User: The target is spore protein SP21 from Desulfovibrionaceae.

Target sequence: MSEVAKKEAVKELSRFRPATDILEREDGFHIFMDMPGVSREDMAIDLEEDELTVTGRSDQCPLPGEKFVEAQFGACEYVRSISISDIVDRERIKASLENGVLELFLPKVEKVQPKRITIQAQ

Starting minibinder sequence: SERLRRLLRRAFGMIFVDGGGDGPGAHAARQVIRYMQEAIALMPPEDQRELRAEHARLRREFPDDPFRQARELRRAMRRLLERRAREAQ

Predicted starting complex, target first:
Amino acid sequence: MSEVAKKEAVKELSRFRPATDILEREDGFHIFMDMPGVSREDMAIDLEEDELTVTGRSDQCPLPGEKFVEAQFGACEYVRSISISDIVDRERIKASLENGVLELFLPKVEKVQPKRITIQAQ
Amino acid sequence: SERLRRLLRRAFGMIFVDGGGDGPGAHAARQVIRYMQEAIALMPPEDQRELRAEHARLRREFPDDPFRQARELRRAMRRLLERRAREAQ
Repeated sequence: MSEVAKKEAVKELSRFRPATDILEREDGFHIFMDMPGVSREDMAIDLEEDELTVTGRSDQCPLPGEKFVEAQFGACEYVRSISISDIVDRERIKASLENGVLELFLPKVEKVQPKRITIQAQ
Repeated sequence: SERLRRLLRRAFGMIFVDGGGDGPGAHAARQVIRYMQEAIALMPPEDQRELRAEHARLRREFPDDPFRQARELRRAMRRLLERRAREAQ
């Protein structure tokens, strides 16, 4: 099979990196990803080791050289990976999707202090 | 070794995203690589050899991918530090 045919098949499965903004605060990292046309049921957020991967499928992706006039958008997959730091509390990561914008909150772990105890929880 | 601890705290305290170009993700990944290189230079010779070999492999396999280079180098450093902690037990 020719190399050209393989490239065209890959183009039909286009992947886009969503525009991403990162805001670091004392309590954690706030990340905003623009994924227009993605609904919650078509989005997945996976964490494996220190990599958080966001994927979202949309039928409303602008394709190169196409126009809005005839609904010339097509299917695409938004994909972005984040290497998270050791100071992120993986058990308290939160996500919300609103108006095509995914907001991720990666809270920092609380500073360990001797609570007498104690403590367990960590 | 206080400088080493500070460099590692900086490198492990960052997050970064995949992607090319001059975006914030690429800058953050390159900064992590820079902190790691400085930290490696302060480590024992055998650890330097191991981590430099891994970084050289990453540069060969992923020459235009600072995200993957940074992520995998940080993973390699973490594994090495964990191994050394077990050996000191």

Every structure and binding outcome discussed here is predicted by computation, not measured.

The first trial makes the binder edits M14Q, F16N, D18Y and R78H. What happens?

Reply: In the binder's loop, M14 grazes the target, F16 pairs backbones with target S83, and D18 forms salt bridges with target R17 and R80. On helix 4, R78 bridges to target D50 and D86. The variant ranks far lower and has no reliable pose. Losing the charge pairs is a plausible cause, though no edit can be singled out.

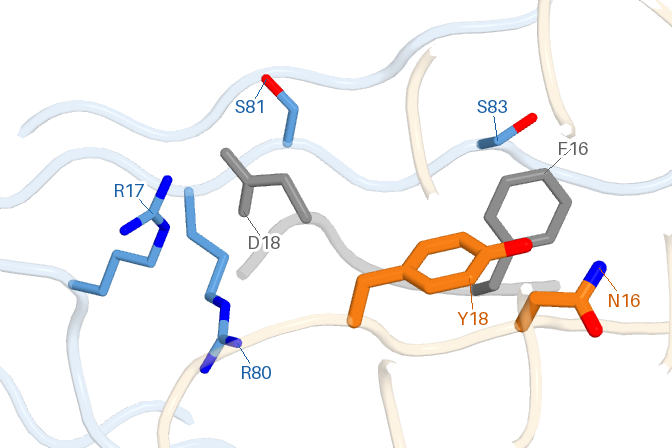
D18Y and F16N laid onto the parent's pose, with old side chains gray, new ones orange and target R17, R80, S81 and S83 blue. Dashes in these pictures mark polar contacts in a single prediction; the description keeps to bonds found in a majority of the models.

User: What about G13D alone?

Reply: G13, on binder helix 1, lightly touches target F29, S85 and I87. Predicted binding is reduced. The aspartate rests against target I87, and binder R71 stops packing against target E51. A charge may be poorly suited to this largely hydrophobic patch.

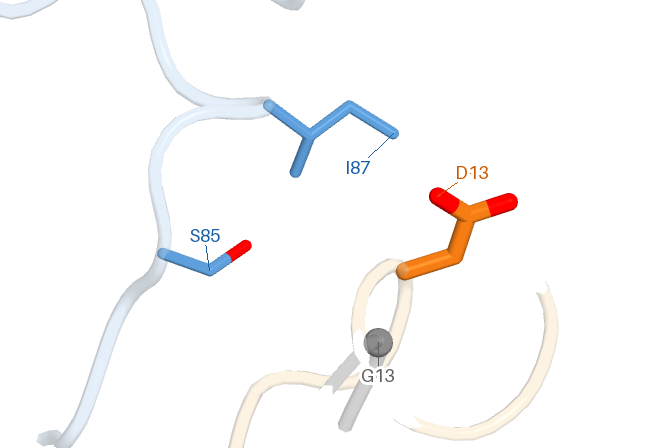
G13D beside target S85 and I87.

User: How does F67Y fare?

Reply: F67, on binder helix 4, lies against target strand residues S81, I82 and S83. The modelled interface improves, making this the parent sequence. Tyrosine keeps that packing, adds contact with target E51, and hydrogen-bonds to both E51 and the S83 backbone. Its hydroxyl probably satisfies polar groups at the edge of the ring's existing footprint.

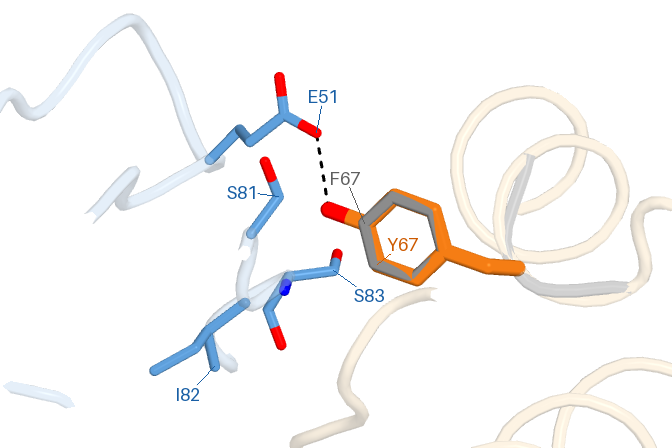
F67Y with target E51, S81, I82 and S83.

User: What does M14Y do?

Reply: Binder loop residue M14 only brushes target S83, I84 and S85. The edit brings a large predicted loss, with no dependable pose. Those faint contacts do not explain the result.

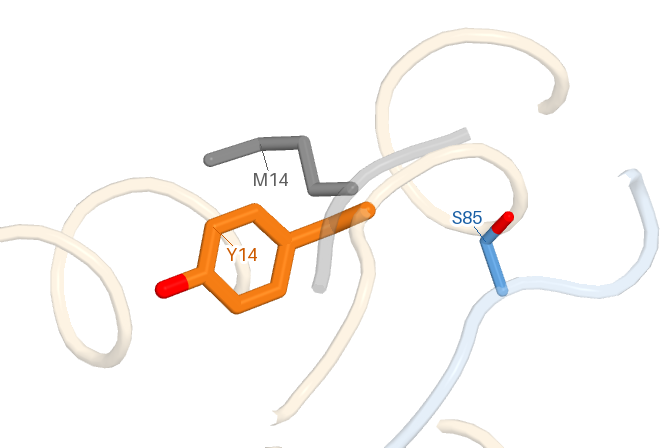
M14Y laid onto the parent's pose near target S85.

User: And G13A, V17W, D18K and Y67F together?

Reply: G13 sits near target I87, loop residue V17 packs against target R80 and I82, D18 pairs with the target arginines, and Y67 bonds to target E51 and S83. This combination is far inferior by the score and cannot be placed with confidence. Lysine could be repelled by the arginines and tryptophan could crowd the strand, but their effects are not separated.

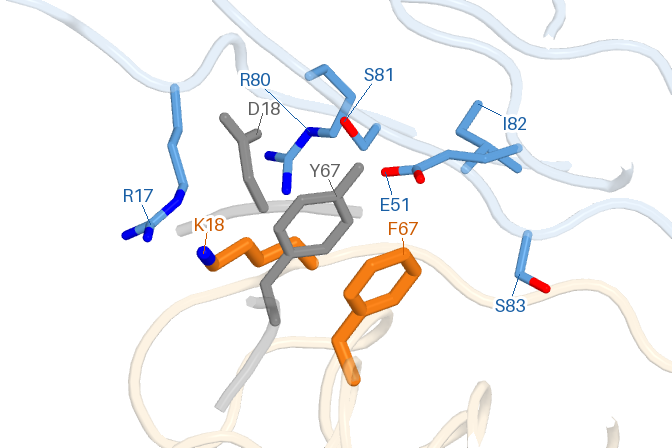
Y67F and D18K with target R17, E51, R80 and S81 to S83.

User: What comes of R5E, G20P, Y35L and Y67F?

Reply: R5 on binder helix 1 and Y35 on helix 2 have no lasting target contact. Loop residue G20 skims target R17 and R80, while Y67 bonds to target E51 and S83. The variant ranks higher and becomes the parent sequence. E5 and L35 stay off the interface, P20 grazes target R17, and F67 keeps its strand packing without the hydrogen bonds. The contacts do not account for the gain. Proline might stiffen the loop, or the helix edits might help the fold.

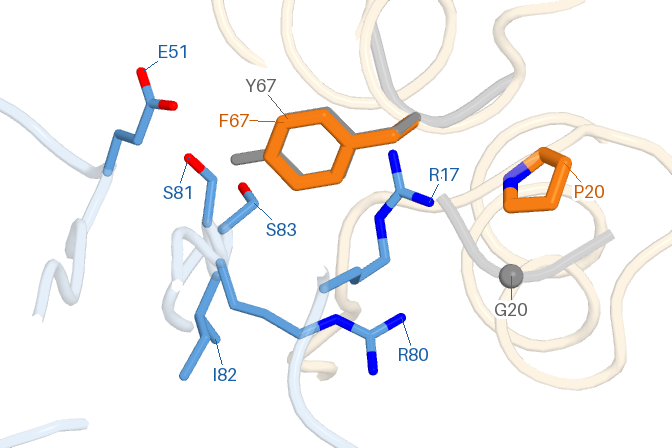
Y67F and G20P with target R17, E51, R80 and S81 to S83.

User: What is the effect of F12W?

Reply: F12, on binder helix 1, hydrogen-bonds through its backbone to target S85 and D86, and packs against D86. The modelled interface deteriorates. Tryptophan keeps the S85 bond and leans on that residue, but the D86 contacts disappear, including the salt bridge from binder R78. The larger ring may displace this end of the helix.

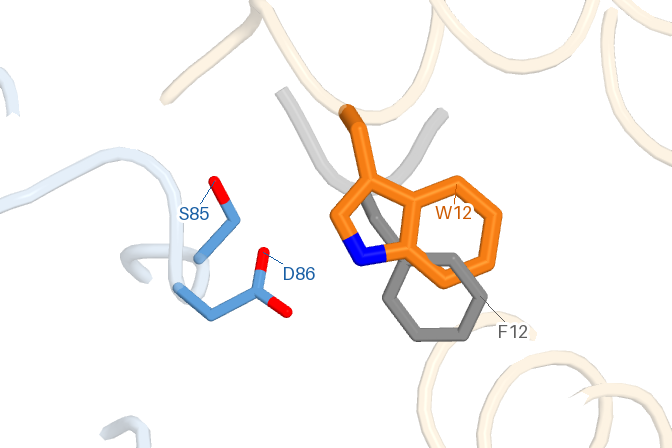
F12W beside target S85 and D86.

User: Suppose the edits are F12N, F16L, D18P and R75E.

Reply: F12, F16 and D18 pair backbones with target D86, S83 and S81, respectively. R75, on helix 4, forms salt bridges with target E49, D50 and E51. Predicted binding is greatly reduced, and no trustworthy pose emerges. Proline lacks a backbone hydrogen to donate, and glutamate would face an acidic patch, so either could contribute.

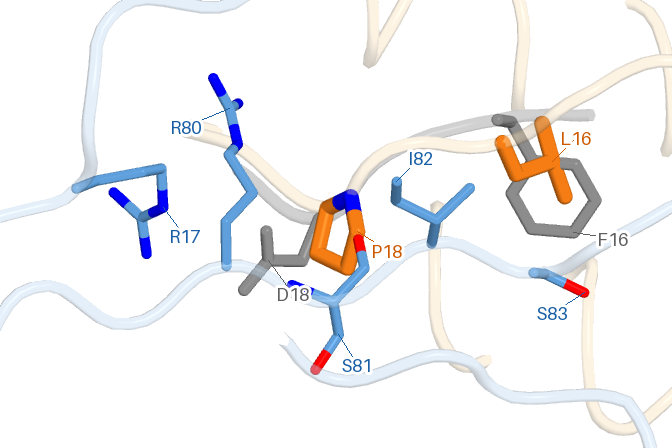
D18P and F16L laid onto the parent's pose by target R17 and R80 to S83.

User: How about M14L, F67I, R75K and R79K?

Reply: M14 brushes target S83 to S85, F67 covers S81 to S83, R75 engages the target's acidic patch, and R79, also on helix 4, grazes target E49. The result is a predicted loss. L14 and I67 just reach target S83, K75 bridges only to E49, and K79 has no stable contact. Binder E82 also comes near the like-charged target D86. Thinner packing and poorer charge pairing probably share the blame.

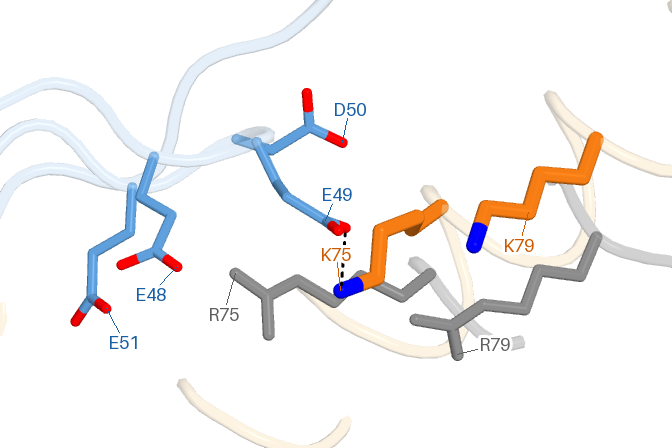
R75K and R79K with target E48, E49, D50 and E51.

User: What does F67Y do in the present parent sequence?

Reply: F67 again rests on target S81, I82 and S83. Predicted binding is improved, and this variant becomes the parent sequence. The hydrogen bonds to target E51 and the S83 backbone return with the strand packing intact. A gain from this single edit in two backgrounds suggests that the hydroxyl is useful, and that the earlier combination containing Y67F gained despite removing it.

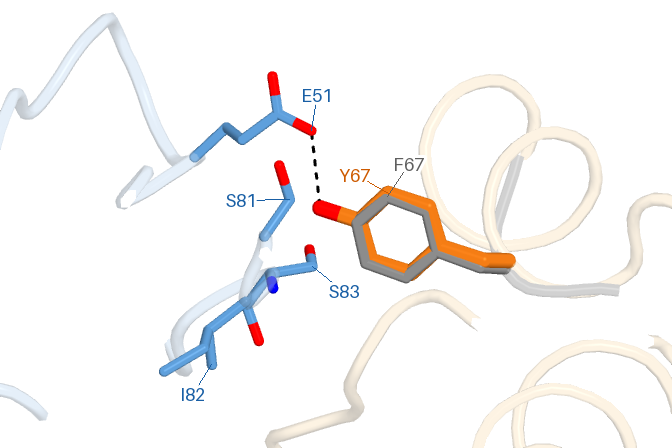
F67Y against target E51, S81, I82 and S83.

User: What happens with D18T?

Reply: D18 ties the binder loop to target R17 and R80 by salt bridges, and to S81 by hydrogen bonds. The variant ranks far lower. Threonine retains the S81 bonds and adds one to target E51, but the salt bridges vanish, the pose shifts, and binder F12 loses its hold on target D86. The negative charge appears to keep the binder in position.

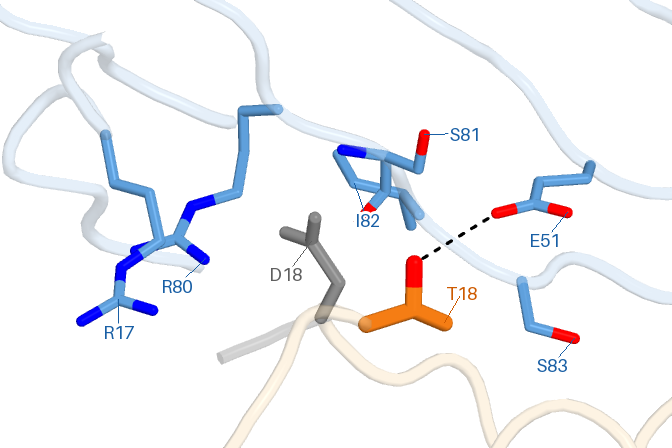
D18T among target R17, E51, R80 and S81 to S83.

User: And F12Y, F16H, P20D and R78G?

Reply: F12 contacts target S85 and D86, F16 lies along target S83, P20 skims target R17, and R78 pairs with target D50 and D86. There is a large predicted loss, with the pose left uncertain. Glycine removes the charge behind those salt bridges and may loosen helix 4, although the other edits could matter too.

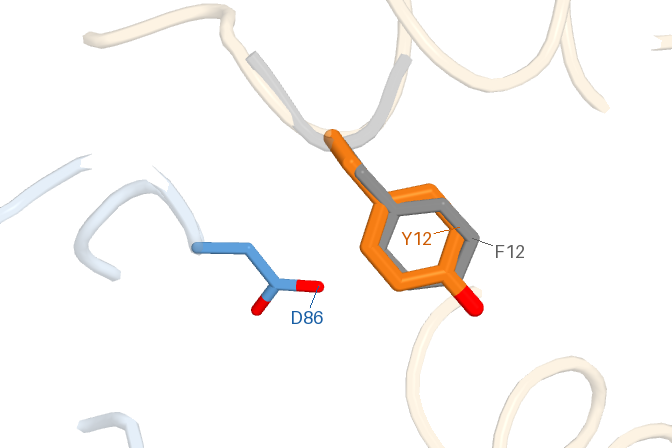
F12Y laid onto the parent's pose beside target D86.

User: How does Y67D compare?

Reply: Y67 covers target S81 to S83 and bonds to E51 and the S83 backbone. The modelled interface deteriorates sharply. Aspartate makes no persistent contact, binder V17 leaves target I82, and binder R74 loses its bond to S83. A short acid probably cannot fill the ring's space and may be repelled by target E51.

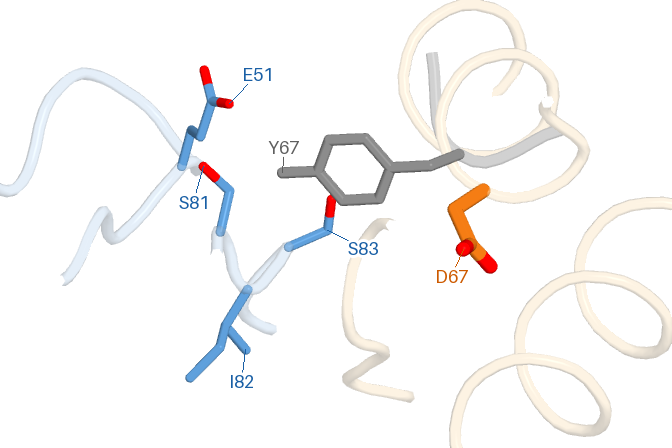
Y67D with target E51, S81, I82 and S83.

User: What about R74P?

Reply: R74 reaches from binder helix 4 to hydrogen-bond with target S83 and the I84 backbone. The variant is far inferior by the score. Proline does not engage the target, and although binder R71 picks up S83, binder F12 loses its contacts with target D86. Besides removing the arginine's bonds, proline likely distorts the helix.

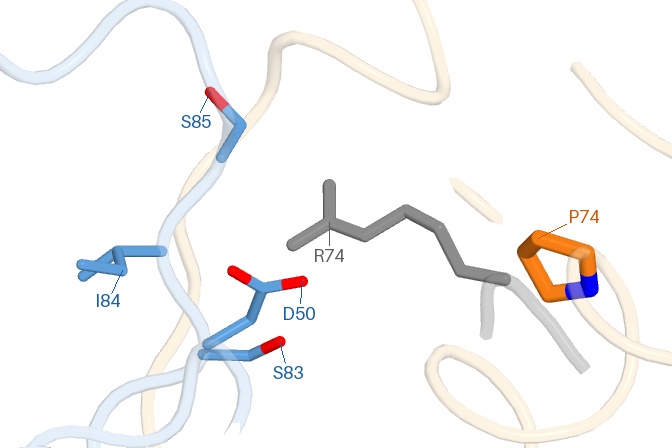
R74P near target D50, S83, I84 and S85.

User: What does F16Y change?

Reply: F16, in the binder loop, packs against target S83 and pairs with its backbone. Predicted binding is greatly reduced. Tyrosine keeps both contacts and adds a hydrogen bond to S83, yet binder F12 stops packing against target D86 and binder G13 loses its backbone bond to target S85. The new bond may pull the neighbouring segment out of place, though this only partly explains so large a drop.

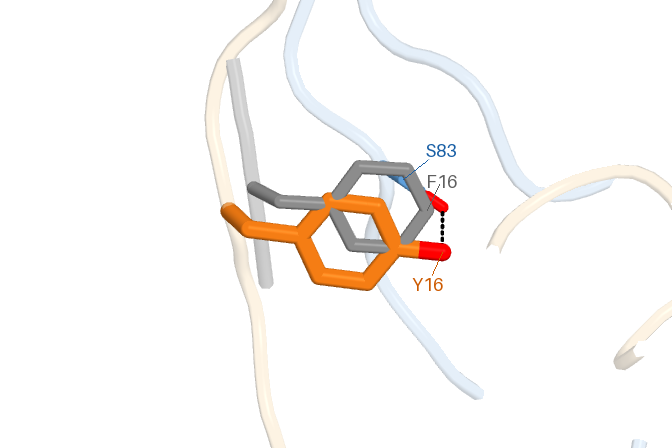
F16Y beside target S83.

User: And F16V at the same position?

Reply: The parent's F16 offers target S83 both packing and a backbone bond. Valine ranks lower. It keeps the backbone bond but loses the packing, while binder I15 leaves target I22 and I31, and G13 again loses its bond to target S85. Taken with the tyrosine result, this suggests that the plain phenyl ring helps seat nearby binder residues.

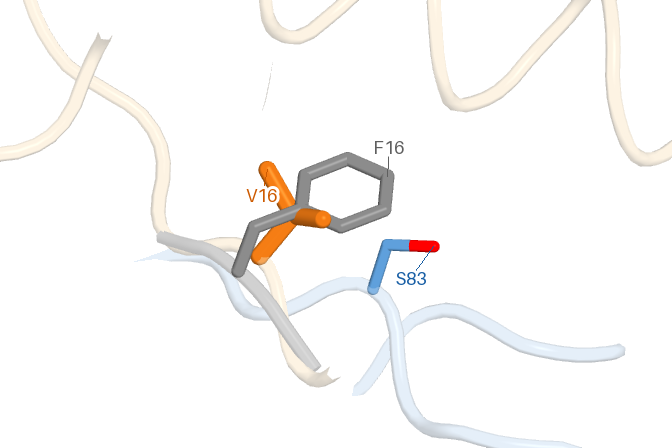
F16V beside target S83.

User: What results from G13L, M14H, I15M and V17S?

Reply: G13 bonds to target S85, with M14 loosely alongside. Loop residue I15 nestles among target I22, F29, I31, I84 and S85, and V17 lies against target R80 and I82. The predicted loss is large, leaving no credible pose. Disturbed hydrophobic packing is a reasonable guess, but none of these edits is isolated.

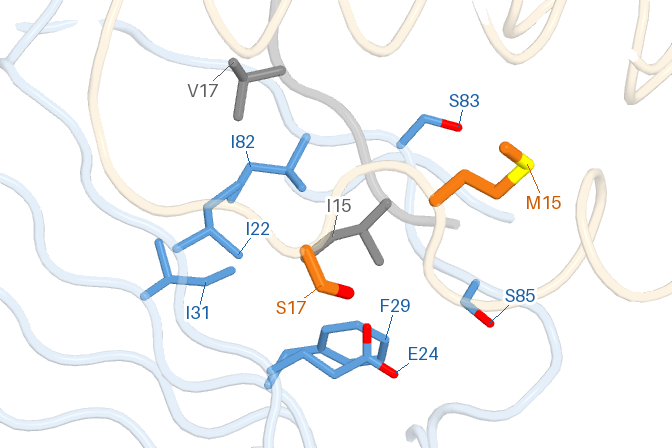
I15M and V17S laid onto the parent's pose near target I22, F29, I31 and I82.

User: Which design is best overall, and what does this target want from a binder?

Reply: The best design carries R5E, G20P, Y35L and F67Y. It ranks far higher than the start, and its interface is confidently predicted.

Final sequence: SERLERLLRRAFGMIFVDGPGDGPGAHAARQVIRLMQEAIALMPPEDQRELRAEHARLRREFPDDPYRQARELRRAMRRLLERRAREAQ

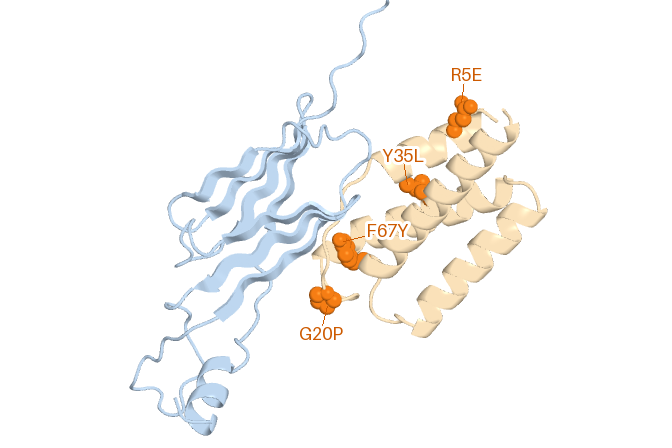
The final complex, with the target pale blue, the binder pale orange and side chains that differ from the start as orange spheres.

The predictions favor a binder loop that pairs backbones with the target strand at S81 and S83. They prefer phenylalanine at binder position 16 and aspartate at 18, facing target R17 and R80. Binder I15 and V17 supply hydrophobic packing, though neither is edited alone. Just before the loop, F12 and a small G13 suit the backbone contacts around target S85 and D86.

On helix 4, the predictions favor tyrosine at 67, whose ring covers the strand while its hydroxyl reaches target E51. Binder R74 bonds to target S83 and I84, and R71, R75 and R78 complement the acidic target residues E49, D50, E51 and D86.

They argue against losing the charge at binder position 18, putting aspartate at 13 or 67, placing proline at 74, and using bulkier side chains at 12, 14 or 16, even where a new hydrogen bond forms.